# A minibinder against a bacterial killer protein

The binder covers a largely helical patch on the bacterial plasmid maintenance system killer protein, where a tryptophan sits among lysines, next to a nonpolar stretch of valine and prolines.

Target sequence: MIRSFADRDTERLWRRERVASIDPKVQKAAIWKLKMLDAAPTLDTLRVPPGNRLEALNGDREGQFSIRVNDQWRLCFIWNHGGVEDVELVDYH

Starting binder, 85 residues: SERALRSRNKRLQKLLDQALNAIANGDYDTYRKKKSKIFKTVDEADGVMLDVDSKELDSEWERIYMAFIGALPSKAKLARAAAAQ

The predicted pose of the binder on its target:
């Protein structure tokens, strides 16, 4: 279950609000992946589908995980005792 | 396309039913094979969902995906069941 967001644009996407800076196709894909994050009972559930490329992050984002939205965008988050925190849609080029 | 998503949803539902039946009968070899096909089908449907502009088909896909992840046994449950056989 999603407990918090790291930025307002990601939170607005979750609320189904328009975010002008984000391509509508990306917004649709990100909302679906946010629904996956909200519904996941365990971290390992997010390995389905495999295209999520669930990854433990390092460096500046150590302690976070990510799942893929498309070739350019990922959702980064903290997994904490069955909850998802600090969810952020991030441009990964 | 819509047709591709409908076909994928039907196949996924059938595979899910077969995987659940395999677990109920303790047939973990069949479950593992069906799970692999489910993973492939889920990836294909996820890609088709991005291309389809239909709230009905998106909602149907979401329900099937949520049923699938809710039906996955935990690693501990699988290990315990395998040891009991």
């Amino acid at each position: 279950m999603i407990r918090s967001f790291a930025d307002r644009d990601t939170e607005r996407l979750w609320r189904r609000e328009r975010v002008a800076s984000i391509d509508p196709k990306v917004q649709k894909a990100a909302i679906w992946k946010l629904k996956m994050l909200d519904a996941a009972p365990t971290l390992d559930t997010l390995r389905v589908p495999p295209g999520n490329r669930l990854e433990a992050l390092n460096g500046d984002r150590e302690g976070q995980f990510s799942i893929r939205v498309n070739d350019q965008w990922r959702l980064c988050f903290i997994w904490n005792h069955g909850g998802v925190e600090d969810v952020e849609l991030v441009d990964y080029h | 396309s819509e047709r591709a998503l409908r076909s994928r949803n039907k196949r996924l539902q059938k595979l899910l039913d077969q995987a659940l039946n395999a677990i109920a009968n303790g047939d973990y070899d069949t479950y593992r094979k069906k799970k692999s096909k489910i993973f492939k089908t889920v990836d294909e449907a996820d890609g088709v969902m991005l291309d389809v502009d239909s709230k009905e088909l998106d909602s149907e896909w979401e329900r099937i995906y949520m049923a699938f992840i809710g039906a996955l046994p935990s690693k501990a449950k699988l290990a315990r069941a395998a040891a009991a056989q």

Every structure and binding outcome here is predicted, not measured. Each variant is compared with the reference, the best design so far, and its mutations are kept only if it takes that place.

## Along the target's Val48 and Trp32

Rank Y65F against the starting reference: which binds more strongly? The reference, by prediction. In binder helix 3, Tyr65 lies against target Trp32, Met36 and Val48 and hydrogen-bonds to the Val48 backbone. Phenylalanine lacks only the hydroxyl, yet no reliable complex emerges, suggesting that this bond anchors the ring.

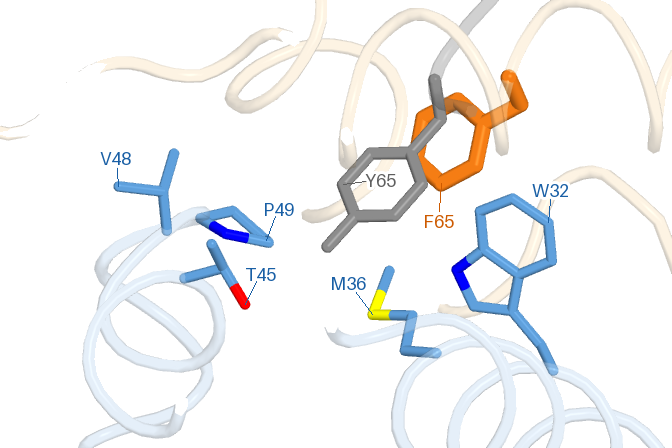
Y65F near target Trp32, Met36 and Val48, with the old side chain gray, the new orange and target residues blue. Throughout, dashed lines are the polar contacts of just the one model drawn; the text goes by what most predictions agree on, which may be fewer bonds.

Is D43V/W61F/I69V expected to increase affinity? No, a decrease is expected. Binder Asp43, in helix 2, hydrogen-bonds to the target's Gly51 backbone, while helix 3 sets Trp61 and Ile69 against target Trp32 and Thr45. Valine's side chain cannot hydrogen-bond, but three mutations and an uncertain placement leave the cause open.

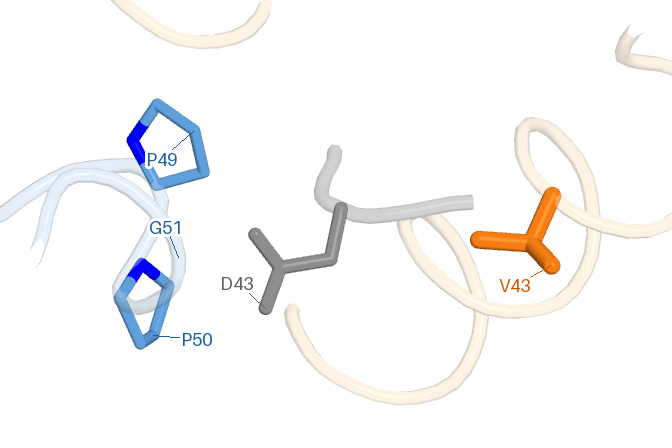
D43V, overlaid on the reference pose, near target Pro49, Pro50 and Gly51.

What does F68Y do to predicted affinity? It leaves it about the same. Either ring at this helix 3 position touches target Val48, so the hydroxyl seems to add little.

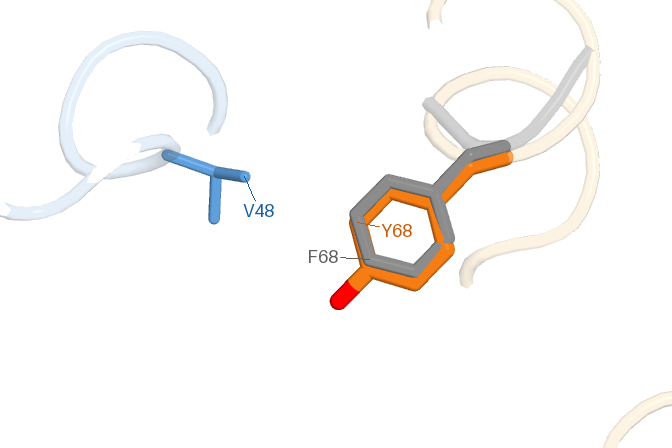
F68Y beside target Val48.

With D46E/G47E/W61F, is binding tightened or loosened? Greatly tightened in the prediction, making this the new reference. In binder helix 2, Glu46 keeps aspartate's hydrogen bond to target Trp32 and salt bridge to target Lys33, and its longer chain also rests on the target's Trp32 and Pro49. Binder Glu47 grazes target Arg68, where glycine had no steady contact, and binder Phe61 stays on target Trp32. Binder Asp51 gains a salt bridge to target Lys25, while binder Phe68 leaves target Val48. Longer reach and added negative charge plausibly suit this basic patch, though no single mutation can be credited.

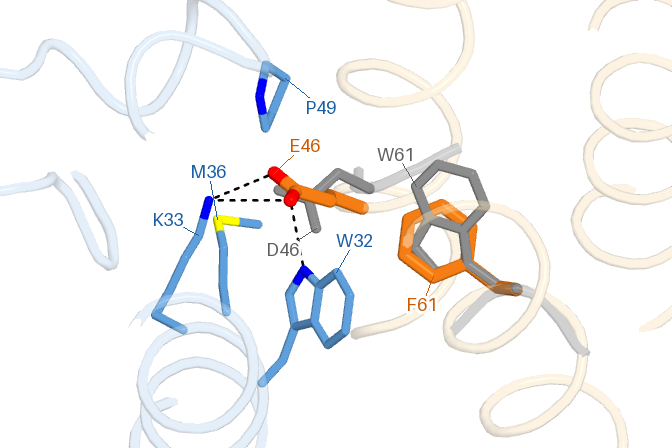
D46E and W61F with target Trp32, Lys33 and Pro49.

True or false: F39L/E62D/Y65N binds less tightly than the reference. True, and the predicted loss is large. Binder Leu39, in helix 2, still meets target Val48 and Pro50, and binder Asp62, in helix 3, still pairs with target Lys35. Binder Asn65, however, retains only target Trp32 among tyrosine's partners. The missing ring is a likely contributor.

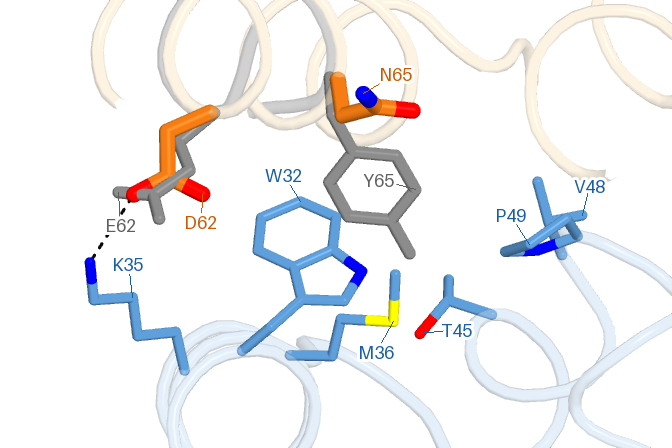
Y65N and E62D near target Trp32, Lys35, Met36 and Val48.

Could Y65I cost the binder some grip? Yes, the modelled grip loosens. Isoleucine touches target Trp32 but gives up the target's Met36 and Val48, including the backbone hydrogen bond. Binder Asp43 also loses its bond to target Gly51. Being nonpolar is apparently not enough here.

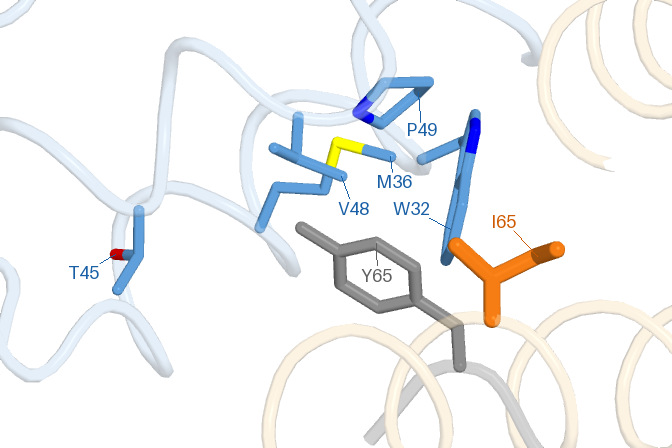
Y65I near target Trp32, Met36 and Val48.

## The binder's acidic residues and their neighbours

Which binds more strongly, E46R/L50F/E62R or the reference? The reference, by a wide predicted margin. Arginines replace the glutamates paired with target Lys33 and Lys35, and a ring replaces the helix 2 leucine on target Ala29. Charge repulsion is plausible, but there is no dependable pose to inspect.

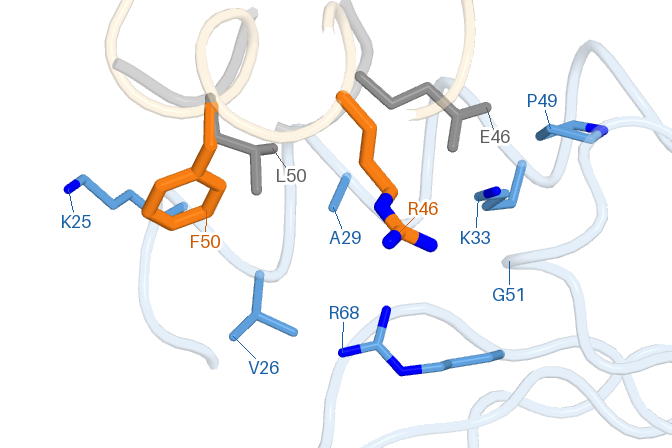
E46R and L50F, overlaid on the reference pose, near target Ala29, Lys33 and Arg68.

Should we expect D43K/F61Y/I69L to increase affinity? No, a large decrease is expected. Binder Tyr61 stays on target Trp32, and binder Leu69 reaches target Val48 as well as Thr45. Binder Lys43 loses aspartate's hold on target Pro49 and Gly51, perhaps because its charged amine cannot accept a hydrogen bond.

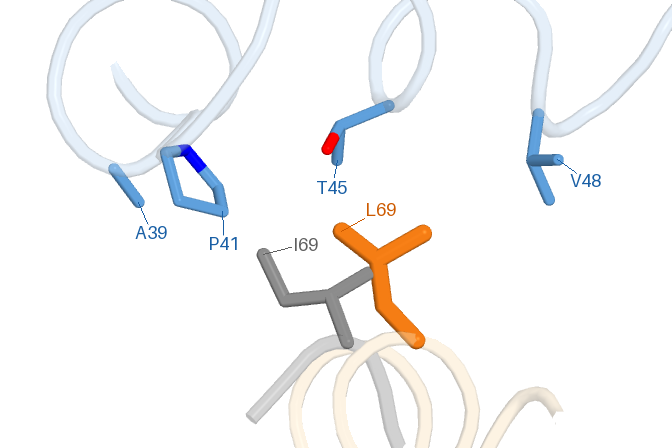
I69L near target Pro41, Thr45 and Val48.

A basic question: what does D43L/F61I/E62D do to affinity? It sharply reduces it, according to prediction. The binder loses its polar partner for target Gly51 and a ring on target Trp32, and the acid facing target Lys35 shortens. With no trustworthy complex, these effects cannot be separated.

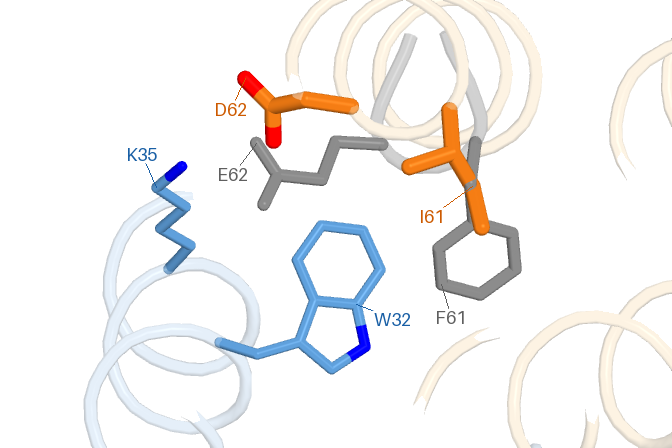
E62D and F61I with target Trp32 and Lys35.

Does D43E/D58I/Y65H tighten or loosen binding? It loosens it, by the look of the model. Binder Glu43 preserves the bond to target Gly51. In helix 3, Ile58 forfeits the salt bridge to target Lys28, and His65 keeps tyrosine's packing without its hydrogen bond to target Val48. Either polar loss could matter.

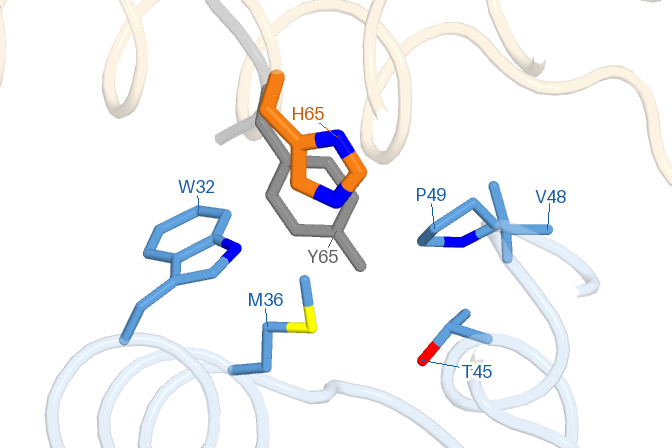
Y65H near target Trp32, Met36 and Val48.

True or false: E46M/E62I/K75H binds less tightly than the reference. True, it is predicted to bind far less tightly. The replaced residues, in binder helices 2, 3 and 4, form salt bridges with target Lys33, Lys35 and Asp44. Their largely uncharged replacements presumably cannot stand in, and the variant finds no convincing placement.

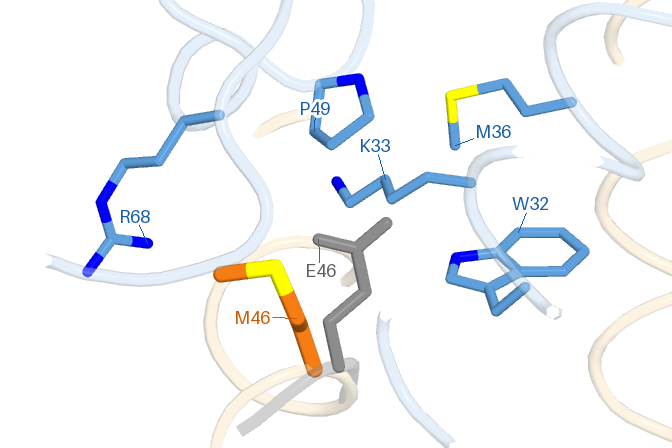
E46M, overlaid on the reference pose, near target Trp32, Lys33 and Pro49.

## The rim of the interface and the Trp32 helix

Could L72M cost the binder some grip? No, the predicted grip tightens, and this becomes the reference. Neither side chain at this binder loop position steadily touches the target. Binder Leu50 gains target Lys28 and binder Glu46 loses target Pro49, which does not clearly explain the improvement.

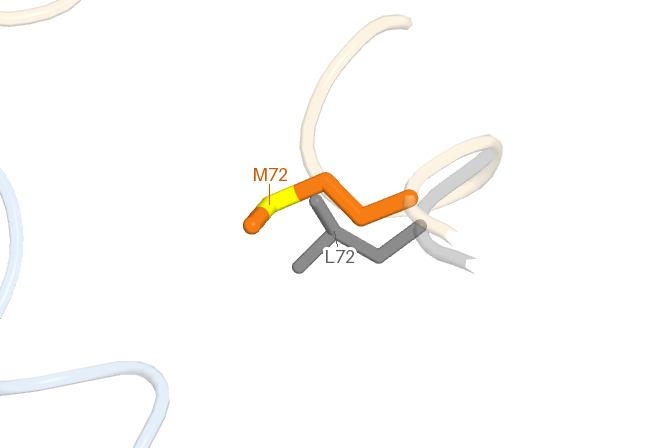
L72M, with no target residue close enough to draw.

Rank E46R against the reference: which is stronger? The reference, by far, in the prediction. Binder Arg46 still lies on target Trp32, but the hydrogen bond and salt bridge vanish, and its positive charge sits near target Lys33 and Arg68. This lone mutation argues strongly for an acid here.

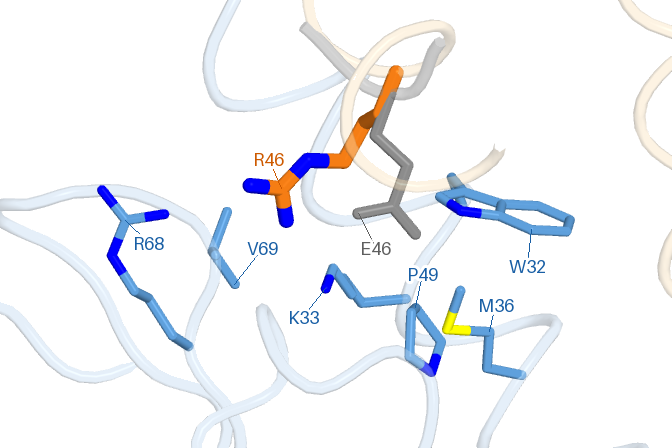
E46R near target Trp32, Lys33 and Arg68.

Is M66F expected to increase affinity? No, little change is expected. In binder helix 3, phenylalanine keeps methionine's contacts with target Trp32, Lys35 and Ala39 and adds target Met36, while binder Leu50 slips off target Lys28. Touching more of the target at one position need not help overall.

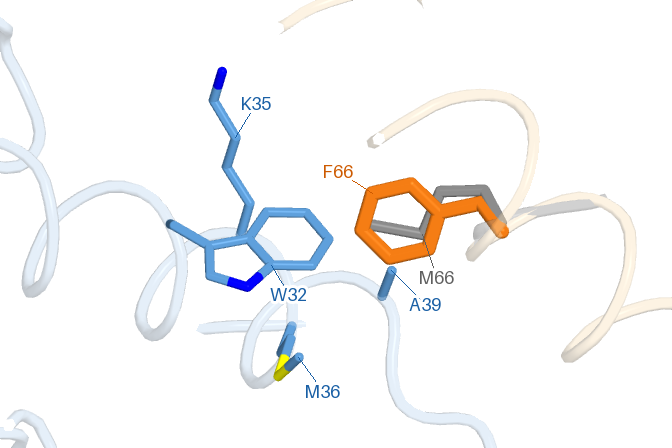
M66F with target Trp32, Lys35, Met36 and Ala39.

And what does E62Y do to affinity? It reduces the computed affinity. Tyrosine still leans on target Trp32 and Lys35 but cannot form the salt bridge, and binder Met66 loses target Trp32. Packing seems a poor substitute for charge here.

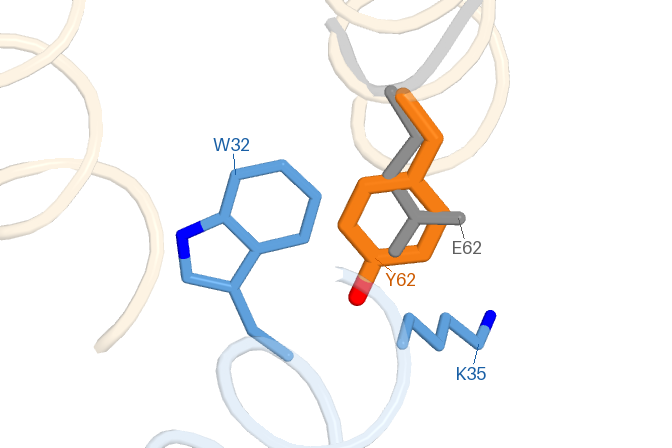
E62Y beside target Trp32 and Lys35.

With M49Q/M66Y/I69V, is binding tightened or loosened? Much loosened, the prediction says. Binder Met49, in helix 2, bonds to target Lys28 through its backbone, as glutamine also could. Binder position 66 gains a polar ring, and position 69 shrinks where it meets target Pro41 and Thr45. The pose is too uncertain to assign blame.

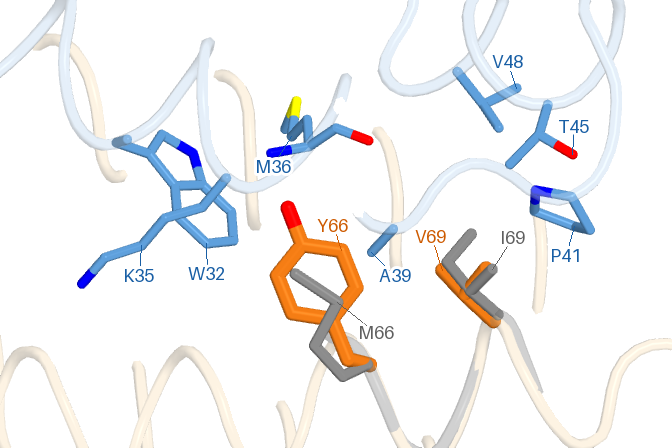
M66Y and I69V, overlaid on the reference pose, near target Trp32, Ala39, Pro41 and Thr45.

True or false: F39G binds less tightly than the reference. False, it is predicted to bind more tightly, and the mutation is kept. Binder Phe39 rests on target Val48 and Pro49, which glycine only brushes. Meanwhile, binder Asp43 gains target Pro50 and binder Met72 reaches target Thr45. Removing bulk from helix 2 may let the binder settle more snugly.

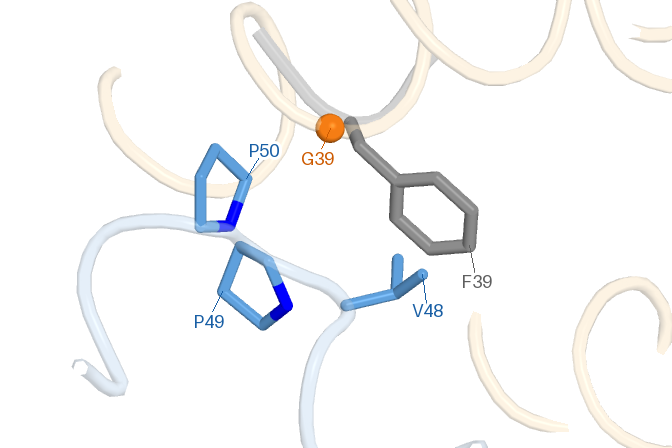
F39G near target Val48, Pro49 and Pro50.

## The whole interface

The best design carries F39G/D46E/G47E/W61F/L72M and is predicted to bind far more strongly than the start.

Its sequence: SERALRSRNKRLQKLLDQALNAIANGDYDTYRKKKSKIGKTVDEAEEVMLDVDSKELDSEFERIYMAFIGAMPSKAKLARAAAAQ

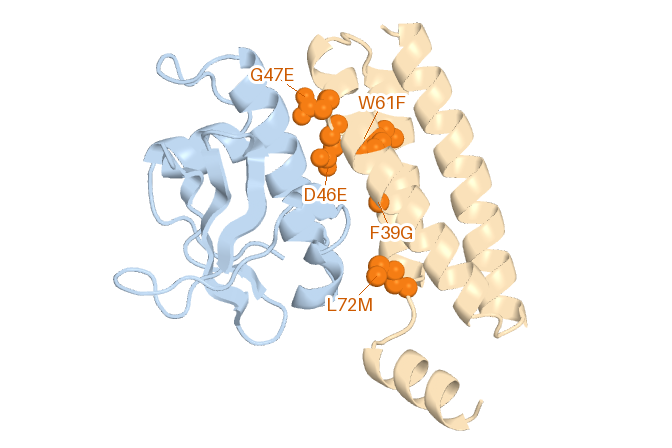
The final complex, with the target pale blue, the binder pale orange and side chains that differ from the start as orange spheres.

What, then, does this target want? The predictions favor tyrosine at binder position 65, spanning target Trp32, Met36 and Val48 and hydrogen-bonding to the Val48 backbone. A ring at binder position 61 and methionine or phenylalanine at 66 complete the cover over target Trp32.

Around that core, they favor acids: binder Glu46 and Glu62 facing target Lys33 and Lys35, each supported by a single mutation. Less direct evidence supports binder Asp43 at the target's Gly51 backbone and binder Asp58 at target Lys28. At the binder's rim, glycine is preferred to phenylalanine at 39, and methionine to leucine at 72.

The predictions discourage placing positive charge opposite the target's lysines, trading salt bridges for packing alone, and giving up either the ring or the hydroxyl of binder Tyr65.